# Designing a minibinder against human spermatogenesis-associated protein 4

The target, the calponin-homology domain of human spermatogenesis-associated protein 4: SRLSRSVLRWLQGLDLSFFPRNINRDFSNGFLIAEIFCIYYPWELELSSFENGTSLKVKLDNWAQLEKFLARKKFKLPKELIHGTIHCKAGVPEILIEEVYTLLTHR

The starting binder, a helical miniprotein of 76 residues: SPQEELEMELIDEMVNRLSEQYAILDDLASPADVERFLALRQKFLEAADDKEPFADIVALYRETDDHFQAVMRRLQ

The predicted pose of the binder on its target:
């Protein structure tokens, strides 16, 4: 249930609006993932359409927007990882973040 | 404050323990038991995010943990 040193260094370098204190909770609503993708694709994804909230409705709305973006880019992020991240399943958000890291840094 | 920082650390531990419990239930329990666990935990998560009184946050955590323990006893 820990992010690799490389991923942590990468996240720190992105200068996100907040740094995740708790991986299970803070990646659940998709907002930080959306922010990361907005940094890499500022012309294709608008952060203002995402909400940093905790309700299930907010989480599902954010991830629906992300899934549309992922489909447009033909990025493959398994739905099982998304589901587990939304529901704070231990170990799953780390795998999802590692996949995003690999996708965006070509590692 | 030291008191607020301790409470935040305890809430982080609660979040992580409930995340481990969900992973166990998702593998072993009925869909109905899993659904109830997620509903109870969602109330806890929202209470923590809304910074409700610490005692109320702990009560929601305990309610969620009690459900987990009851499910695990039935699975033995």
């Amino acid at each position: 249930s820990r992010l690799s040193r490389s991923v942590l260094r990468w996240l720190q370098g992105l200068d996100l609006s907040f740094f995740p204190r708790n991986i299970n909770r803070d990646f659940s609503n998709g907002f930080l993932i959306a922010e990361i993708f907005c940094i890499y694709y500022p012309w294709e994804l608008e952060l203002s359409s995402f909400e940093n909230g905790t309700s299930l409705k907010v989480k599902l709305d954010n991830w629906a927007q992300l899934e549309k973006f992922l489909a447009r880019k033909k990025f493959k992020l398994p739905k099982e990882l998304i589901h587990g991240t939304i529901h704070c399943k231990a170990g799953v958000p780390e795998i999802l973040i590692e996949e995003v890291y690999t996708l965006l840094t070509h590692r | 404050s030291p008191q607020e920082e301790l409470e935040m650390e305890l809430i982080d531990e609660m979040v992580n323990r409930l995340s481990e419990q969900y992973a166990i239930l998702d593998d072993l329990a009925s869909p109905a038991d899993v659904e109830r666990f997620l509903a109870l935990r969602q109330k806890f998560l929202e209470a923590a995010d809304d910074k409700e009184p610490f005692a109320d946050i702990v009560a929601l955590y305990r309610e969620t943990d009690d459900h987990f323990q009851a499910v695990m006893r039935r699975l033995q």

The site spans three stretches of the target: Arg21, Asn22, Asn24 and Arg25; Thr54 to Lys59; and His83 to Ala90. Each mixes helix with loop, and the binder meets them with its first two helices.

All structures here are computed, and every statement about binding rests on a predicted assessment of the interface rather than a measurement. Each variant makes its replacements in the running best, initially the starting binder.

## Aspartate 12 to glutamate

In the binder's first helix, Asp12 forms salt bridges with target Arg21 and Arg25 and a backbone hydrogen bond to Asn22. What does a longer acid do?

Prediction: The variant ranks far worse and cannot be placed reliably on the target. The charge is unchanged, so reach probably matters.

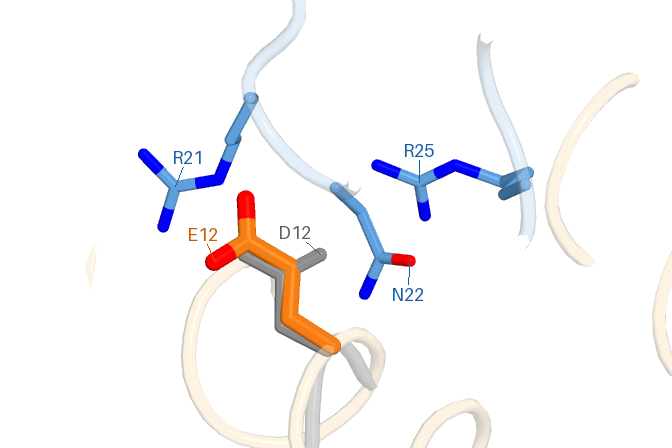
Aspartate 12 (gray) to glutamate (orange), laid onto the earlier pose, with target Arg21, Asn22 and Arg25 in blue. Here and below, any dashes link polar atoms that lie close in one sampled model; the text follows the consensus of the predictions, so the two can differ.

## Methionine 8 to glutamate

One turn away, binder Met8 rests against target Arg21. How does glutamate compare?

Prediction: It is predicted to strengthen binding, and the variant becomes the running best. Glu8 pairs with target Arg25, while target Asn22 gains contact with binder Asp12 and loses it with binder Val15. An acid suits this basic patch, though removing methionine may be what helps.

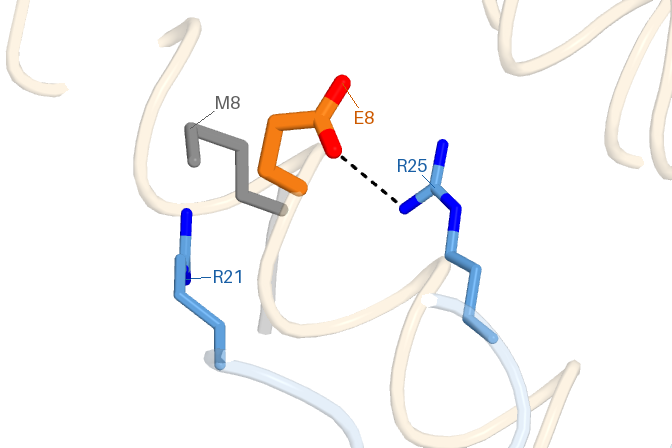
Methionine 8 to glutamate, beside target Arg21 and Arg25.

## Tyrosine 22 to leucine, leucine 45 to phenylalanine

Binder Tyr22 lies against target His87 and Lys89, while Leu45, in the binder's second helix, grazes target Thr54, Lys59 and Cys88. What if the first shrinks and the second grows?

Prediction: Predicted affinity is much lower, with no dependable pose. Lost aromatic packing or new crowding could be responsible.

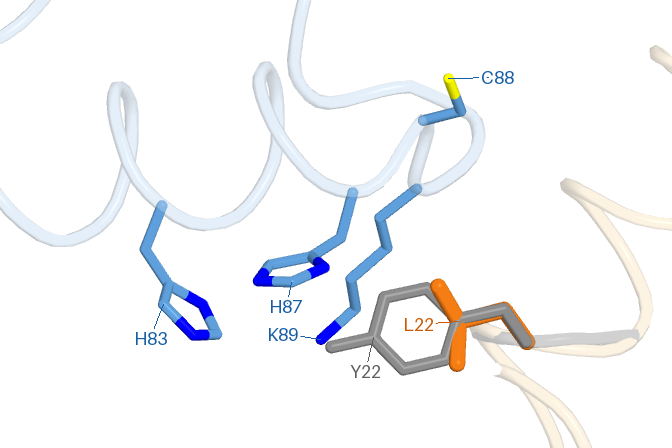
Tyrosine 22 to leucine, near target His87 and Lys89.

## Valine 15 to threonine

Binder Val15 sits against target Arg25. What follows when one of its methyl groups becomes a hydroxyl?

Prediction: The variant is predicted to bind far worse. Thr15 only brushes target Asn22 and Arg25, and binder Asp12 loses some contact with that asparagine. The shapes are similar, which suggests a need for nonpolar surface here.

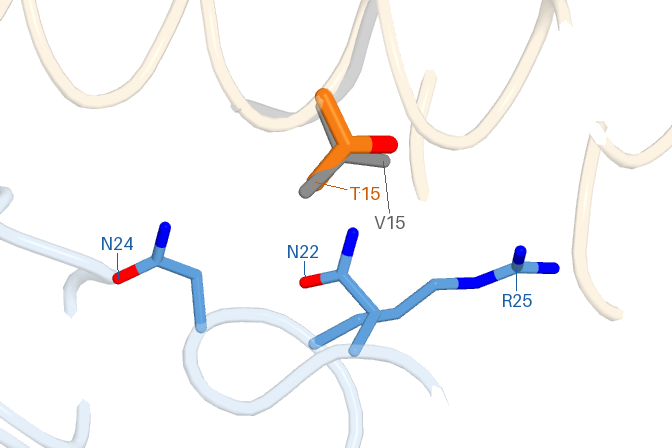
Valine 15 to threonine, with target Asn22, Asn24 and Arg25.

## Glutamate 5 to tryptophan, aspartate 49 to threonine

Binder Glu5 forms a salt bridge with target Arg21, and binder Asp49 hydrogen-bonds to target Thr54. How does the design fare with both acids replaced?

Prediction: It ranks far worse. Trp5 finds no lasting contact, although Thr49 hydrogen-bonds to target Thr54 and Arg25. Losing negative charge near the arginines is a plausible cause, but neither replacement is tested alone.

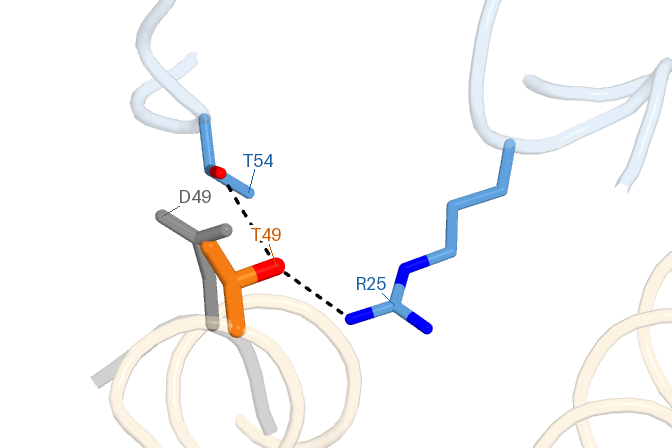
Aspartate 49 to threonine, with target Arg25 and Thr54.

## Glutamate 20 to valine, glutamate 46 to histidine

Binder Glu20 touches target Ala90 from the first helix, and binder Glu46 touches target Thr54 from the second. What do valine and histidine bring?

Prediction: Together they are predicted to destabilize the complex greatly, leaving its arrangement uncertain. Removing acids may reduce attraction to this basic site, and valine is a poor helix former.

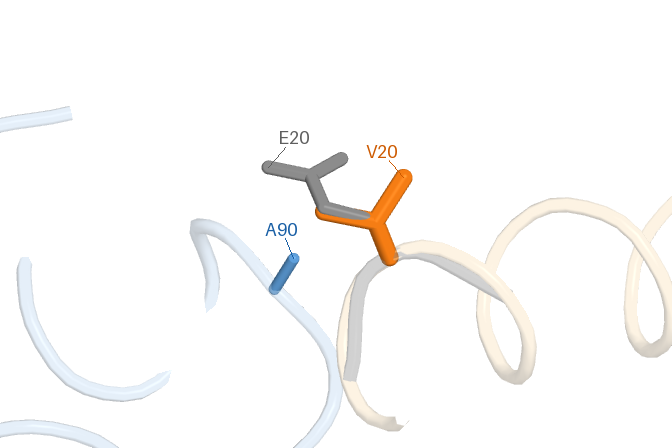
Glutamate 20 to valine, laid onto the earlier pose beside target Ala90.

## Aspartate 12 to glutamine, alanine 48 to threonine

Binder Asp12 engages target Arg21, Asn22 and Arg25, the last of which binder Ala48 scarcely reaches. What happens with neutral polar residues at both positions?

Prediction: Predicted affinity is far lower. Thr48 hydrogen-bonds to target Arg25, but Gln12 makes only faint contact, and binder Glu5 loses its salt bridge. The missing charge at position 12 is a likely contributor.

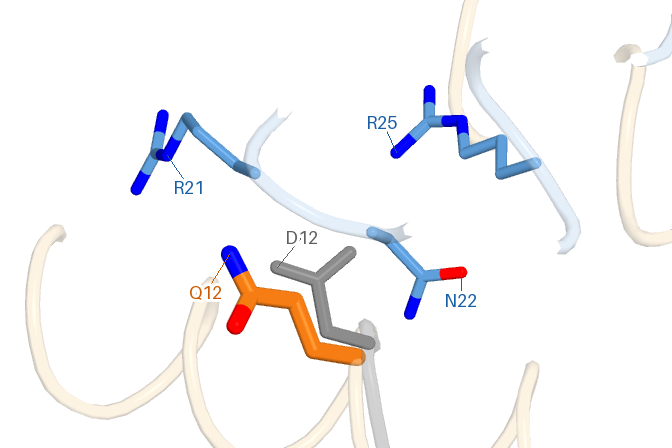
Aspartate 12 to glutamine, with target Arg21, Asn22 and Arg25.

## Valine 15 to serine, serine 19 to aspartate

Binder Val15 contacts target Arg25. Binder Ser19 nestles against target Asn24 and Ala90 and hydrogen-bonds to the Cys88 backbone. How does a more polar pair fare?

Prediction: The variant ranks far worse, and no convincing pose emerges. Ser15 offers less nonpolar surface, and Asp19 may force a charge into a tight space; either could contribute.

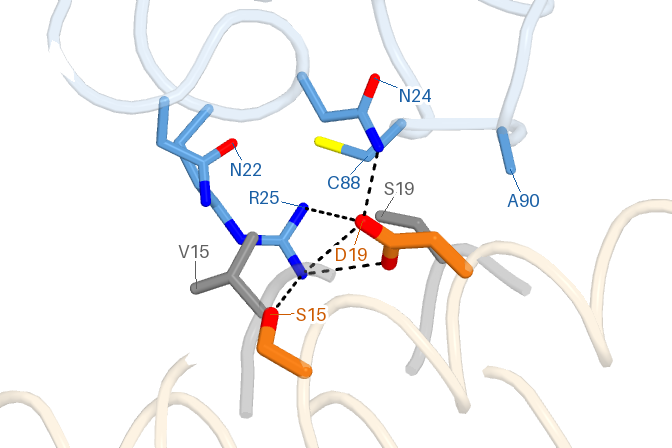
Valine 15 to serine and serine 19 to aspartate, near target Asn24, Arg25, Cys88 and Ala90.

## Serine 19 to glycine

Binder Ser19 bonds to target Cys88 through its hydroxyl and to target Ala90 through its backbone. What does removing the side chain do?

Prediction: This is predicted to weaken binding sharply. The Ala90 bond survives and the second helix gains some packing, but target Cys88 loses its bonds to binder positions 19 and 41. Serine's snug fit probably matters, and glycine may also loosen the helix.

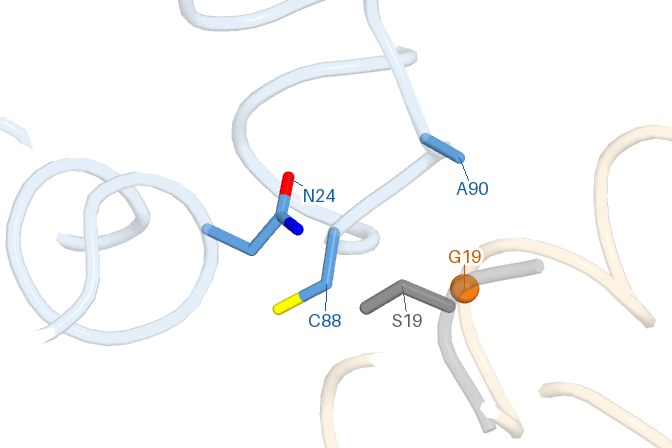
Serine 19 to glycine, with target Asn24, Cys88 and Ala90.

## Tyrosine 22 to leucine, aspartate 49 to leucine

Binder Tyr22 leans on target His87 and Lys89, and binder Asp49 bonds to target Thr54. What if both become leucine?

Prediction: The design is predicted to bind much worse and has no reliable placement. Leucine supplies neither a ring nor a side-chain hydrogen bond. Both variants with Leu22 fare badly, which casts suspicion on it without isolating it.

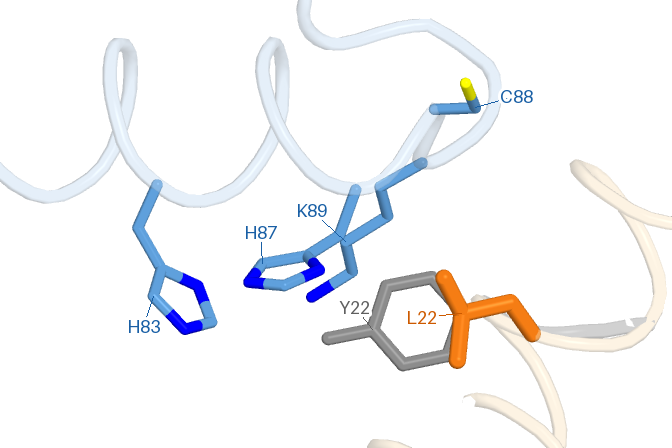
Tyrosine 22 to leucine, laid onto the earlier pose near target His87 and Lys89.

## Arginine 41 to glutamine, arginine 62 to glutamate

Binder Arg41 hydrogen-bonds to the backbone of target His87 and Cys88, while Arg62, in the binder's third helix, has no steady target contact. What comes of replacing both?

Prediction: The variant ranks better and becomes the running best. Gln41 only skims the old partners, but binder Gln42 gains a hydrogen bond to target Lys59, and binder Glu46 reaches target Ser55. A less positive binder may suit this basic site, though neither replacement can be credited alone.

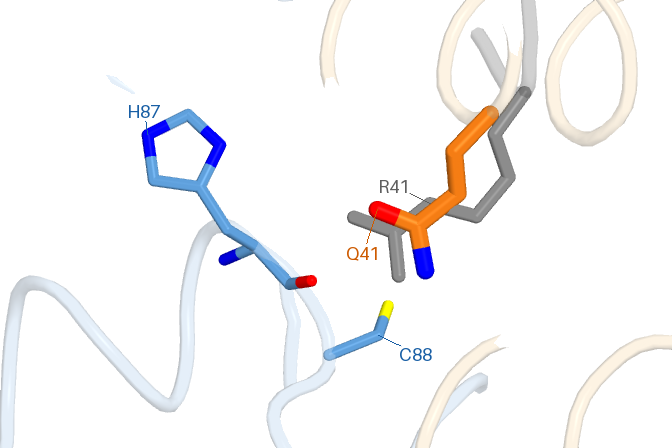
Arginine 41 to glutamine, with target His87 and Cys88.

## Aspartate 26 to arginine

Late in the first helix, binder Asp26 forms a salt bridge with target Lys89. What does reversing its charge do?

Prediction: It is predicted to destabilize the complex severely. The binder adopts a different pose, with Arg26 bonding to target Asp15 and the Leu16 backbone. Repulsion from target Lys89 probably disfavors the original arrangement.

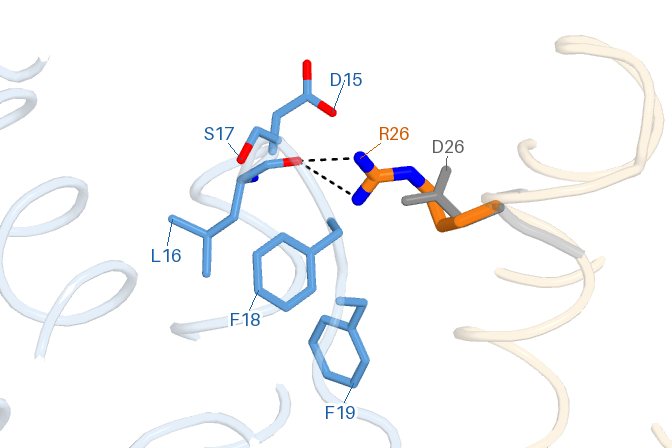
Aspartate 26 to arginine, with the old binder laid onto the new pose near target Asp15 and Leu16.

## Alanine 23 to glutamine

Binder Ala23 touches target Lys89. How does a longer, polar side chain compare?

Prediction: The variant ranks about the same and is not carried forward. Gln23 instead lies against target Ala90 and hydrogen-bonds to its backbone, apparently an even trade.

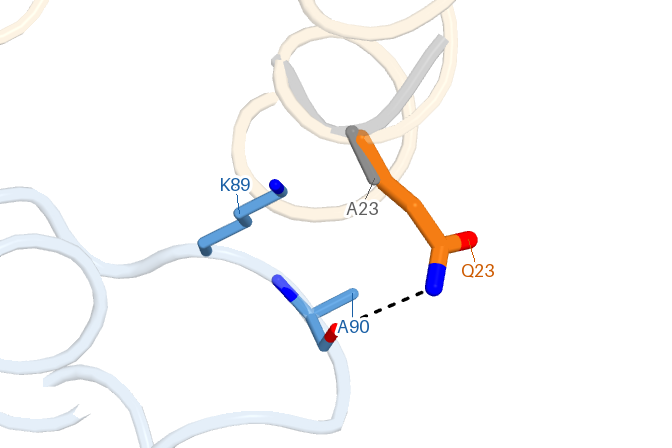
Alanine 23 to glutamine, with target Lys89 and Ala90.

## Tyrosine 22 to tryptophan

The ring of binder Tyr22 meets target His87 and Lys89. What does a larger ring do?

Prediction: Predicted affinity is lower. Trp22 keeps both partners and adds target His83, while binder Glu46 bonds to the backbone of target Leu56. These contacts do not explain the decline.

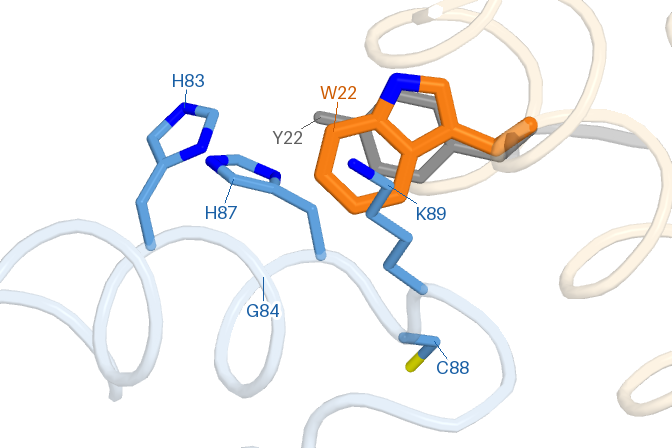
Tyrosine 22 to tryptophan, near target His83, His87 and Lys89.

## Glutamate 8 to glutamine

Binder Glu8 pairs with target Arg25. What if it keeps its shape but loses its charge?

Prediction: Predicted affinity is essentially unchanged, and Glu8 stays. Gln8 hardly contacts the target, and binder Asp49 also loses a salt bridge to target Arg25. Those ion pairs therefore seem dispensable in this design.

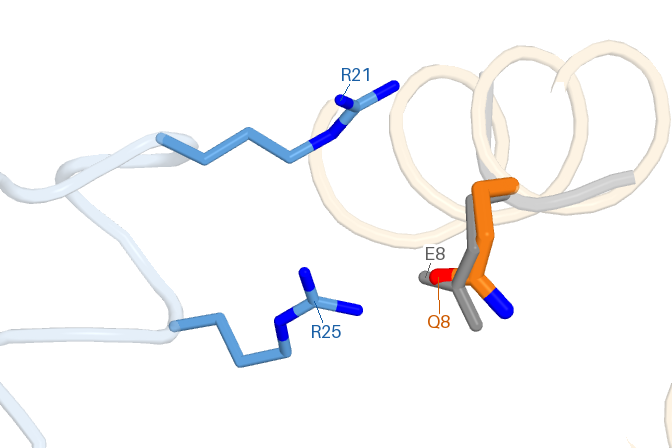
Glutamate 8 to glutamine, with target Arg21 and Arg25.

## Glutamate 46 to tyrosine

Binder Glu46 lies along target Thr54 and Ser55. How does an aromatic residue fare there?

Prediction: The variant ranks far worse. Tyr46 contacts target Arg9 instead, and binder Asp49 loses its hydrogen bond to target Thr54. Added bulk or lost charge may unseat the second helix.

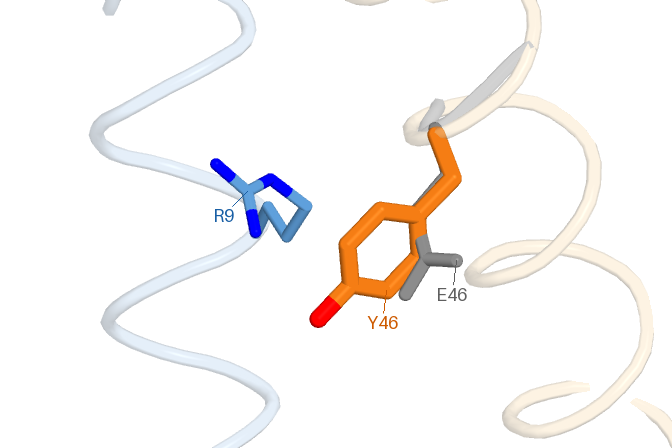
Glutamate 46 to tyrosine, with the old binder laid onto the new pose beside target Arg9.

## Glutamate 8 to leucine

What happens when binder Glu8, the partner of target Arg25, becomes nonpolar?

Prediction: The variant is predicted to bind about as well, so the running best stands. Leu8 just grazes target Arg21, and the salt bridge is gone. This again suggests that the earlier gain at position 8 owes little to charge.

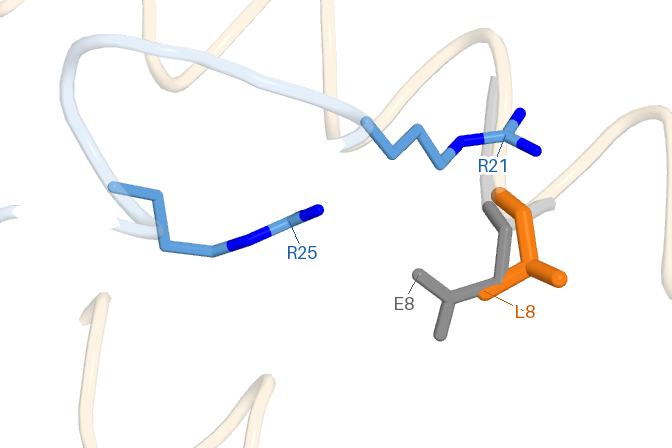
Glutamate 8 to leucine, with target Arg21 and Arg25.

## Aspartate 12 to tryptophan

Binder Asp12 sits among target Arg21, Asn22 and Arg25. Aromatic rings can stack against arginine, so what does tryptophan do?

Prediction: It is predicted to weaken binding greatly, with no trustworthy pose. Taken with the glutamate and glutamine variants, this suggests the position needs a side chain both short and acidic.

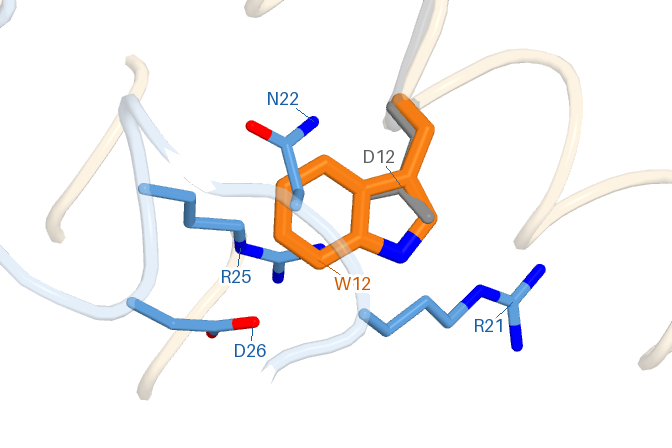
Aspartate 12 to tryptophan, laid onto the earlier pose near target Arg21, Asn22 and Arg25.

## Glutamine 42 to serine, leucine 45 to aspartate

Binder Gln42 hydrogen-bonds to target Lys59 and the Thr54 backbone, and binder Leu45 lightly touches the same region. What do shorter, polar residues do?

Prediction: The variant ranks far worse, and its position on the target is unresolved. Ser42 may fall short of those partners, or Asp45 may put a charge where nonpolar packing is needed.

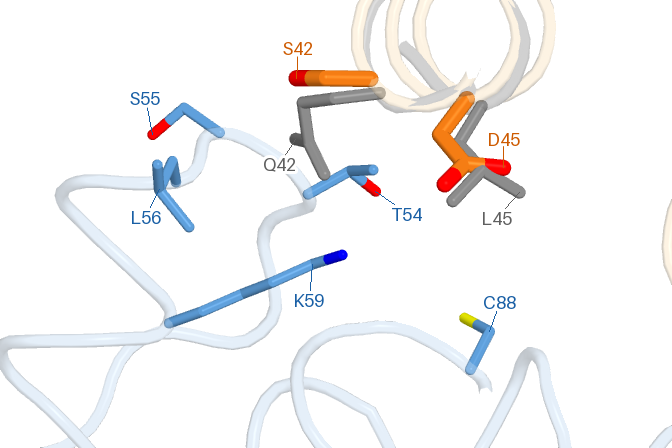
Glutamine 42 to serine and leucine 45 to aspartate, laid onto the earlier pose near target Thr54, Lys59 and Cys88.

## Which design ranks best overall?

The best design carries methionine 8 to glutamate, arginine 41 to glutamine and arginine 62 to glutamate. It ranks far better than the start, and its interface is predicted with confidence.

Its sequence: SPQEELEEELIDEMVNRLSEQYAILDDLASPADVERFLALQQKFLEAADDKEPFADIVALYEETDDHFQAVMRRLQ

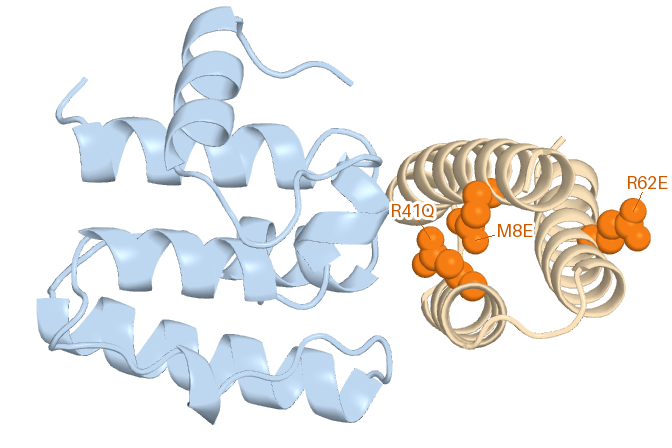
The final complex, with the target pale blue, the binder pale orange and the side chains that differ from the start as orange spheres.

## What does this target want from a binder?

On the binder's first helix, the predictions favor a short acid at 12 for target Arg21 and Arg25, nonpolar valine at 15, and a small hydroxyl-bearing residue at 19 for the target's Cys88 backbone. They prefer tyrosine at 22 against target His87 and Lys89, and an acid at 26 facing that lysine. Binder Asn16 bonds to target Asn22 and Asn24, but is never varied.

On the second helix, they favor keeping Gln42, Glu46 and Asp49 around target Thr54, along with binder Leu45, although only position 46 is tested alone. Binder position 8 accepts glutamate, glutamine or leucine, and position 23 accepts alanine or glutamine. Replacing binder Arg41 and Arg62 together is also favored, consistent with a site that prefers a less positive partner.

The predictions argue against a longer side chain at binder position 12, polarity at 15, glycine at 19, a larger ring at 22, positive charge at 26 and an aromatic residue at 46.